Minibinder variants against a PadR family regulator

A leucine on a loop stands out at this site, beside a helical surface that mixes small hydrophobic side chains with charged ones. The target is a DNA-binding PadR family transcriptional regulator from Micrococcaceae, and the binder is a 69-residue minibinder with four helices. All structures and outcomes here are model predictions, so experiments might show something different.

Target sequence: MAPYSTRLLVLGVVRIFEPAHGYLLLQELNSWKVDQWANVKPGSVYSALRTLTKDGLLEIVPQEEDDDGSAARASYRTTDFGVQEFEKLLKYALTDILSSTVATTMAGLAFMPFLERAEVVELLEQRKISLLAALAVEAKMVSGFNGDNPHVPPHVVELHLLTSERLAASLRWTEGLLTRLHSGSYSFRHETTDWAPPPNDPIWGSRFQGLDSPGPEA

Starting binder sequence: MSRKERIRRKAREWFERAYEEVAPQGVDREAVVEAGMRLYDRFVEAVDNGDSSFAASLPAFAYLLRVLR

The predicted pose of the binder on its target:
Amino acid sequence: MAPYSTRLLVLGVVRIFEPAHGYLLLQELNSWKVDQWANVKPGSVYSALRTLTKDGLLEIVPQEEDDDGSAARASYRTTDFGVQEFEKLLKYALTDILSSTVATTMAGLAFMPFLERAEVVELLEQRKISLLAALAVEAKMVSGFNGDNPHVPPHVVELHLLTSERLAASLRWTEGLLTRLHSGSYSFRHETTDWAPPPNDPIWGSRFQGLDSPGPEA
Amino acid sequence: MSRKERIRRKAREWFERAYEEVAPQGVDREAVVEAGMRLYDRFVEAVDNGDSSFAASLPAFAYLLRVLR
Repeated sequence: MAPYSTRLLVLGVVRIFEPAHGYLLLQELNSWKVDQWANVKPGSVYSALRTLTKDGLLEIVPQEEDDDGSAARASYRTTDFGVQEFEKLLKYALTDILSSTVATTMAGLAFMPFLERAEVVELLEQRKISLLAALAVEAKMVSGFNGDNPHVPPHVVELHLLTSERLAASLRWTEGLLTRLHSGSYSFRHETTDWAPPPNDPIWGSRFQGLDSPGPEA
Repeated sequence: MSRKERIRRKAREWFERAYEEVAPQGVDREAVVEAGMRLYDRFVEAVDNGDSSFAASLPAFAYLLRVLR
């Protein structure tokens, strides 16, 4: 089963560019360096495209032959269930602090403009409160460690100290992003954007529609 | 009250004490405690399904589950 970050990345890139050939989706993900920060390899992308299609989250769209006359390549589009799953994974990625990797959160950040600003703020407020809860638990563990854990070697407290530092960094970042969102940074669903890709984008050219107007409505 | 419900209640008491000792500013006490209980429930579900990958992410939760069970 594909990791949450892989499912989110593949569904999200299809949502942006649908209908699109798998090779273009792969080229776009490669340009984001997902093999480096998410450990997502080309085989994983094609496997996810097949699995998501089998599960009814993507569908194959018939396409005319490419301009070089070669056999038609599969083009992908999200189904209504695929859109629902994408939004679920996106909200999870922005809220969850239990993920074993940062890749899921990074994937969520890439697609957060698919949500309204207020939605993202609410999800990040939930994330902030979860981080505070986890920090409180770790801090209590540290403060009473030797007395509460007489059967554990004392150096094990370093697991809690390290974890506290990682949670505190995540909290500072979450609070910073909330501040930037409240100040009007970036553009979100149903907002006007003043950013567009350069007109000579080598992958998509002039086909980009903008993140504030995602794919066709059902 | 079931054994699972008794253990969960003990976990909540532990979270409440943790909040009182740390006293984070700017947030409602009940909101923080409820978030802790949601994390606890997620952690318990993962462990019950044989997923131990979360243990390194939140070692205090792993330890708490071992002690309370």

Each step mutates the current lead, initially the starting binder, and is compared with it. Mutations always belong to the binder and carry forward only when the lead changes.

Step 1. Q: Ala35 in helix 2 rests against the target's Ile129, while Arg66 in helix 4 has no lasting target contact. What does A35L/R66Q do? A: The variant is predicted to bind worse and is set aside. It cannot be placed reliably on the target, so crowding by the larger leucine is only a possible explanation.

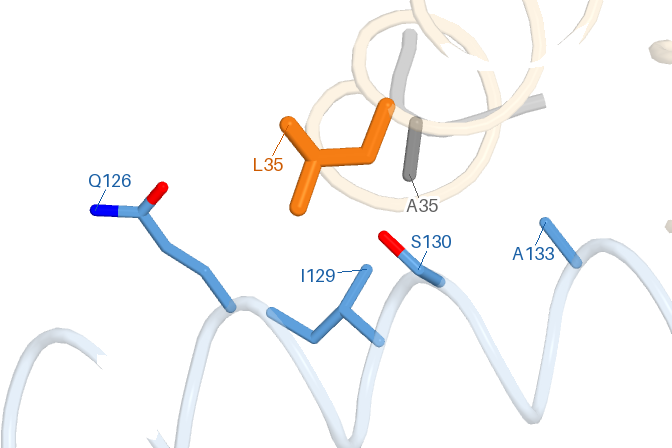
A35L is shown with the old side chain in gray, the new one in orange, and target residues Gln126, Ile129, Ser130 and Ala133 in blue. In every panel, a dashed line is a polar contact in that particular model; some don't hold up in repeat predictions, and the text doesn't count them.

Step 2. Q: In helix 1, Glu21 forms a salt bridge with the target's Lys140, and Val22 touches its Ala136. How does E21Y/V22R fare? A: Predicted affinity is about the same, and the current lead stays. Tyr21 lies against target residues Ala139, Lys140 and Ser143, while Arg22 still meets Ala136. The ring's broader contact may offset the lost salt bridge.

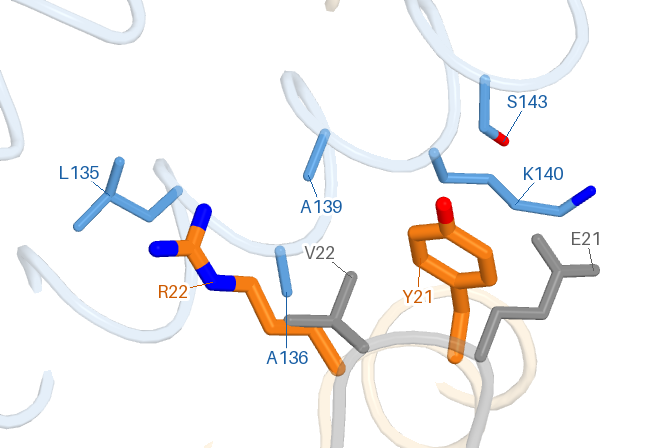
E21Y/V22R is shown with target residues Ala136, Ala139, Lys140 and Ser143.

Step 3. Q: What follows from A35L/A56M, given that Ala35 contacts the target's Ile129 and Ala56 in helix 3 just grazes its Thr163 and Arg166? A: Predicted affinity is lower, and again no reliable bound arrangement emerges. Sharing A35L with step 1 suggests limited room near Ile129, although that mutation is never tested alone.

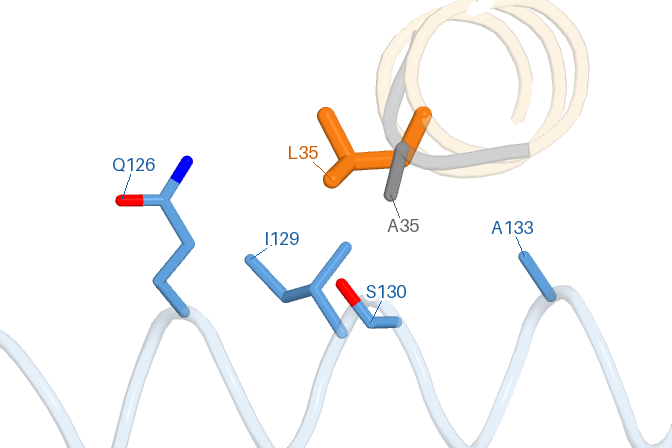
A35L appears beside target residues Ile129, Ser130 and Ala133.

Step 4. Q: In helix 3, Phe54 leans on the target's loop leucine, Leu98, and Ser57 brushes that loop along with target Thr163 and Arg166. What happens with F54V/S57Q? A: This variant is predicted to bind far better and becomes the current lead. Both new residues touch Leu98, and Gln57 makes a backbone hydrogen bond to Arg166. A smaller hydrophobic residue beside a longer polar one may seat the helix better, but their effects cannot be separated.

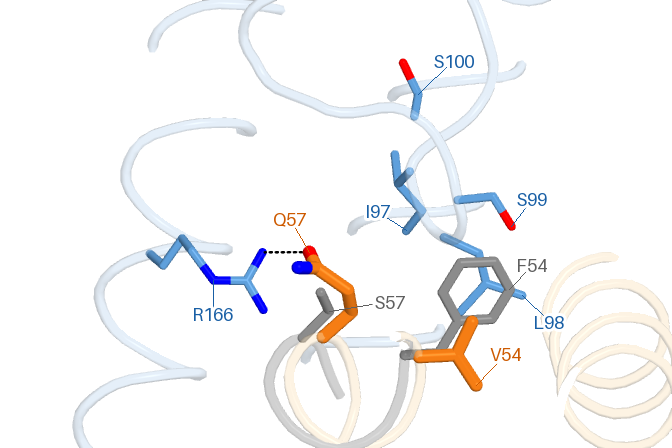
F54V/S57Q is drawn with target residues Leu98, Ser99, Ser100 and Arg166.

Step 5. Q: Gln57 now engages the target's Leu98 and Arg166, and Phe61 in helix 4 sits on its Val137. What is the effect of Q57L/F61W? A: The pair is predicted to destabilize the complex greatly. Both new residues keep the same partners, and the backbone hydrogen bond survives, so the contacts do not explain the drop.

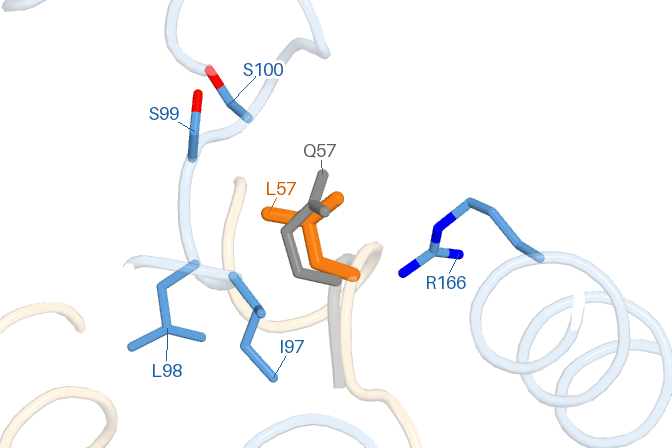
Q57L is shown near target residues Leu98, Ser99 and Arg166.

Step 6. Q: In helix 2, Gly36 lightly touches the target's Ala133, while Arg42 forms a salt bridge with its Asp96 and lies along Leu98. How does G36Q/R42Y compare? A: It is predicted to bind worse. Gln36 reaches target Val137 and hydrogen bonds to the Ala133 backbone, while Tyr42 keeps only the Leu98 contact. Losing the charge pair, along with several nonpolar contacts elsewhere, may outweigh the new bond.

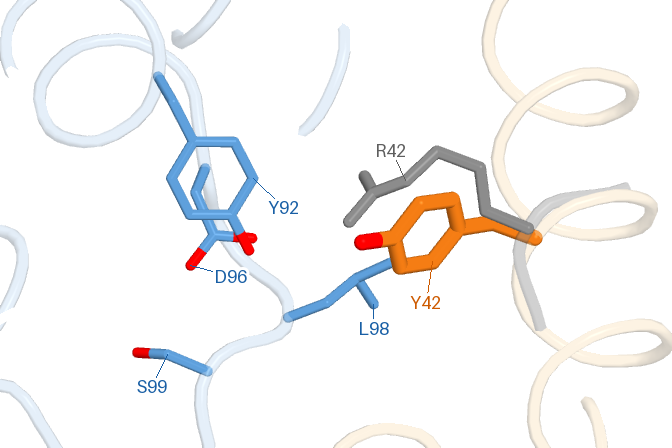
R42Y appears with target residues Tyr92, Asp96 and Leu98.

Step 7. Q: Ala18 in helix 1 touches the target's Lys140, and Tyr63 in helix 4 contacts its Met141 and hydrogen bonds to Asn149. What comes of A18M/Y63F? A: The variant has lower predicted affinity. Met18 meets target Ala136 and Val137, while Phe63 shifts to target Phe145, Asn149 and His160 without the hydrogen bond. Extra bulk at position 18 or the relocated ring may disturb the fit.

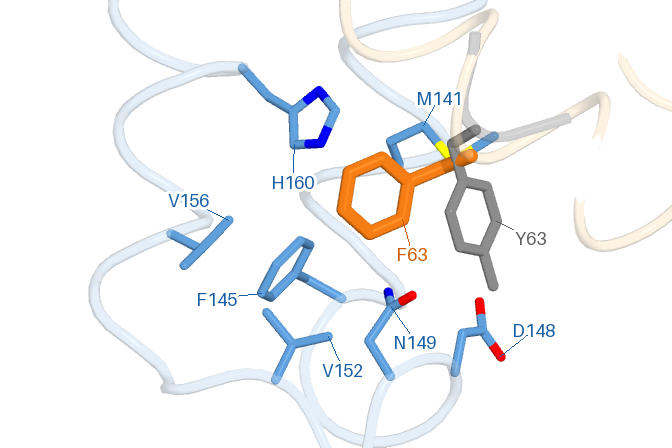
Y63F is drawn among target residues Met141, Phe145, Asn149 and His160.

Step 8. Q: Phe15 in helix 1 covers the target's Ala133 and Val137, and Tyr63 still engages its Met141 and Asn149. What does F15I/Y63Q do? A: Predicted affinity is higher, making this the current lead. Ile15 only skims Val137, Gln63 keeps Met141 but loses the Asn149 bond, and binder Leu58 gains contact with target Ala134. Removing large rings may let the binder settle differently, though the contacts offer no clear explanation.

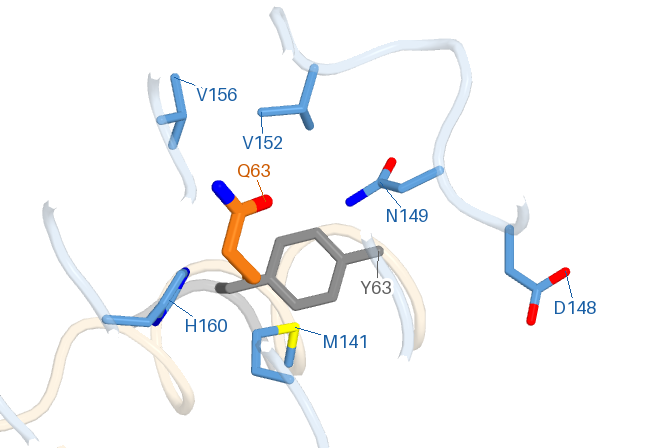
Y63Q is shown with target residues Met141, Asn149 and His160.

Step 9. Q: Val32 in helix 2 meets the target's Ile129 and Ala133, while Leu58, in a binder loop, touches target Leu98 and Ala134. How does V32I/L58K fare? A: These mutations are predicted to destabilize the complex. Ile32 trades Ile129 for target Leu132, and Lys58 keeps Leu98 while hydrogen bonding to the backbone of target Ile97. One bond may not repay the cost of bringing a charge into nonpolar surroundings.

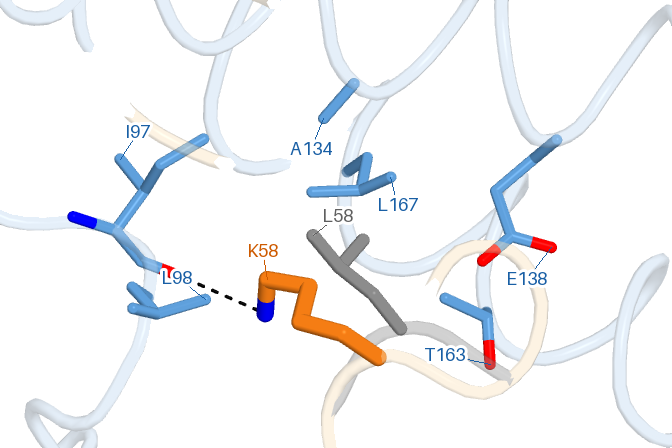
L58K appears with target residues Ile97, Leu98, Ala134 and Leu167.

Step 10. Q: Val32 and Ala35 both rest on the target's Ile129, with Val32 also against its Ala133. What happens with V32P/A35T? A: The variant is predicted to bind far worse. Pro32 retains only a faint contact with Ala133, and Thr35 touches Ile129 and target Ser130. Proline lacks the amide hydrogen used in helical bonding, and threonine suits helices less than alanine, so helix 2 may be distorted.

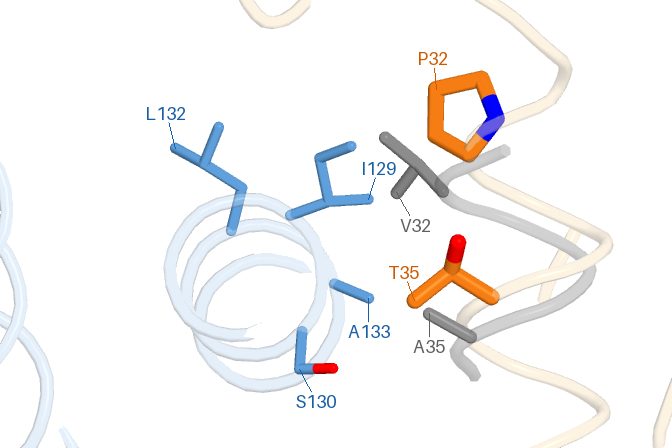
V32P/A35T is drawn beside target residues Ile129, Ser130, Leu132 and Ala133.

Step 11. Q: Tyr19 in helix 1 grazes the target's Ala136, and Pro59 in helix 4 nestles among its Glu138, Leu159, His160 and Thr163. What is the result of Y19L/P59Y? A: Predicted affinity is much lower, and the binder has no dependable placement. A tyrosine may be too large for the proline's niche, though Y19L could also contribute.

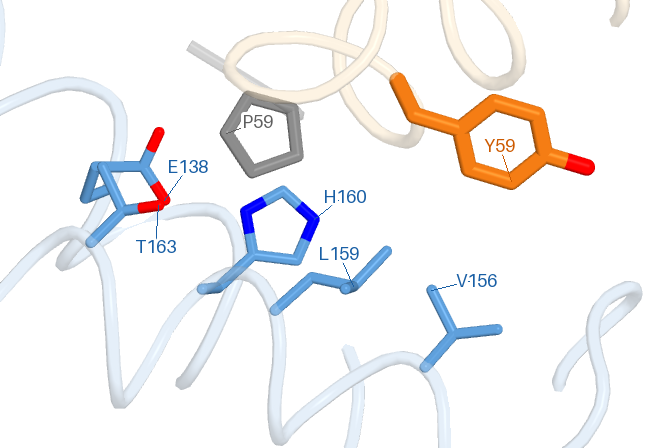
P59Y is shown with target residues Glu138, Leu159, His160 and Thr163.

Step 12. Q: With Pro59 in that same niche and Phe61 on the target's Val137, what does P59F/F61M do? A: It is predicted to destabilize the complex severely, leaving no trustworthy model of the contacts. The result fits the idea that aromatic rings suit position 59 poorly, but Phe61 is lost too, as in step 5.

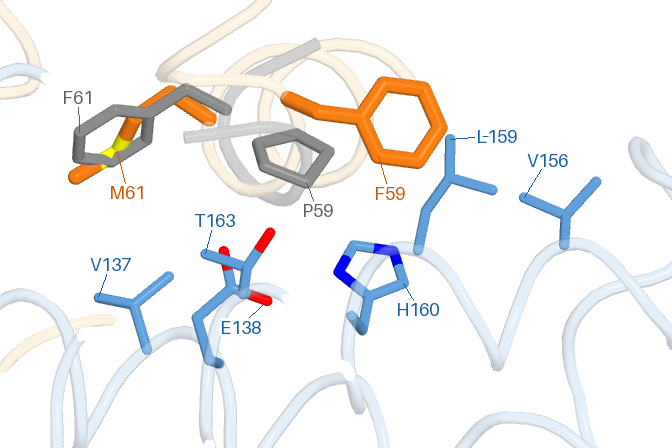
P59F/F61M appears with target residues Val137, Glu138, His160 and Thr163.

Step 13. Q: Trp14 in helix 1 spans the target's Val137, Lys140 and Met141. Ala60 in helix 4 touches target Val137, Glu138 and Met141, with a backbone hydrogen bond to Glu138. How does W14F/A60G compare? A: It is predicted to bind better and becomes the current lead. Phe14 keeps Lys140 and Met141, and Gly60 keeps the hydrogen bond. Binder Val32 and Leu58 gain contacts with target Leu132 and Leu167, respectively, while a few others disappear. Trimming these side chains may relieve crowding around Val137.

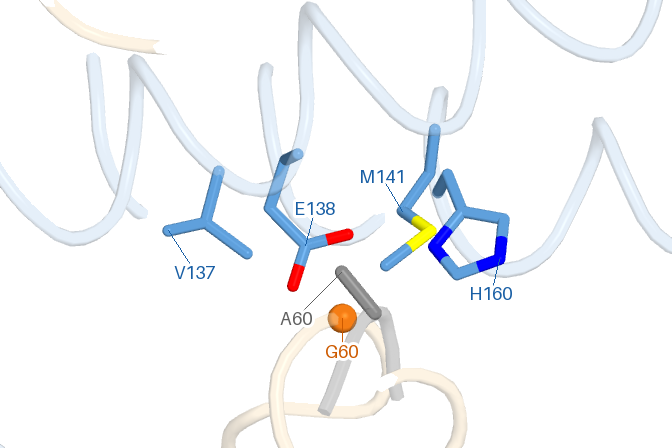
A60G is drawn with target residues Val137, Glu138, Met141 and His160.

Step 14. Q: Gly36 just reaches the target's Ala133, and Val54 rests on its Leu98. What follows from G36A/V54T? A: Predicted affinity is lower, so the current lead stays. Both positions keep their partners, but binder Val32 loses target Leu132. Threonine's hydroxyl may suit Leu98 less than valine's methyl, or position 36 may have little room for a side chain.

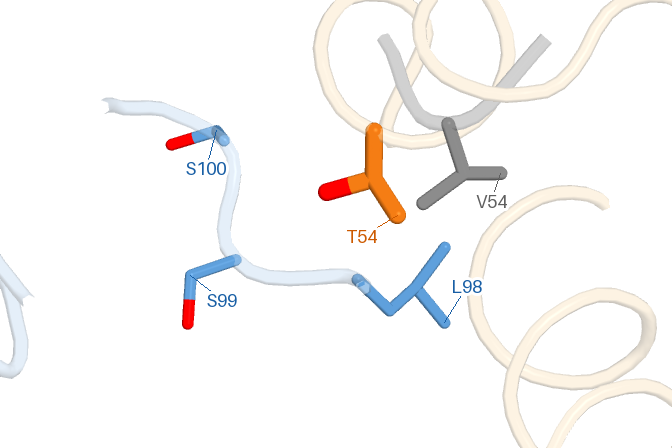
V54T is shown beside target residues Leu98, Ser99 and Ser100.

Step 15. Q: Glu21 lies along the target's Lys140 in a salt bridge, and Pro59 contacts its Glu138, His160 and Thr163. What does E21D/P59K do? A: The pair is predicted to bind much worse. The shorter Asp21 keeps the salt bridge but loses the packing. Lys59 makes a backbone hydrogen bond to Glu138 and touches target Leu159 and Thr163, leaving His160. As in steps 11 and 12, the loss of a compact, rigid proline is a plausible cause.

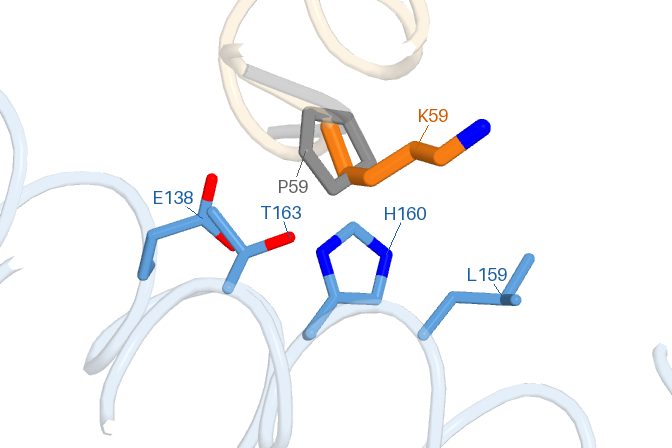
P59K appears with target residues Glu138, Leu159, His160 and Thr163.

The best design in the series comes from step 13 and carries W14F/F15I/F54V/S57Q/A60G/Y63Q. It is predicted to bind far better than the starting binder, and its interface is modelled with confidence.

Final binder sequence: MSRKERIRRKAREFIERAYEEVAPQGVDREAVVEAGMRLYDRFVEAVDNGDSSVAAQLPGFAQLLRVLR

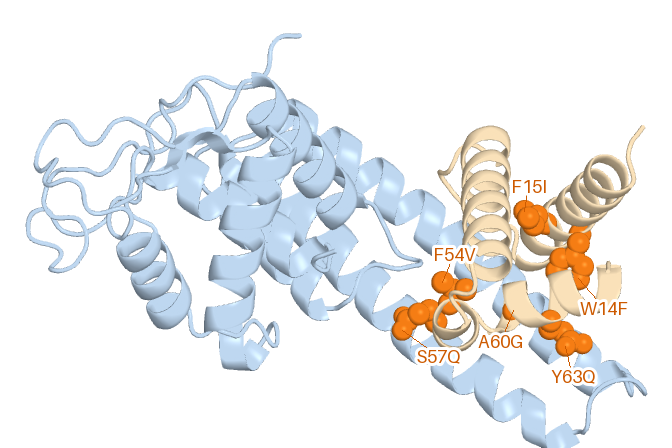
The whole final complex is shown with the target in pale blue, the binder in pale orange, and side chains that differ from the start as orange spheres.

The predictions favor a binder that meets the target's helical face with compact side chains. Binder Ala31, Val32 and Ala35 gather around target Ile129, while binder Ala18 and Val22 cover target Ala136. Further along, binder Phe14 and Gln63 meet target Met141, and binder Phe61 sits on target Val137. The target's Leu98 is favored in a largely nonpolar surround that includes binder Phe43, Val54 and Leu58.

At the start of helix 4, the predictions favor Pro59 followed by a very small residue whose backbone bonds to target Glu138. Nearby, binder Gln57 makes a backbone bond to target Arg166. Binder Arg42 and Glu21 pair with target Asp96 and Lys140, respectively, although the latter salt bridge appears replaceable.

The predictions disfavor variants that replace Pro59 or Phe61, enlarge Ala35 or Gly36, put proline at position 32, or bring polar side chains to positions 54 and 58. Since every step pairs two mutations, these preferences remain inferences. Each predicted improvement includes swapping a large aromatic residue for something smaller, which suggests that this target rewards a close fit more than added bulk.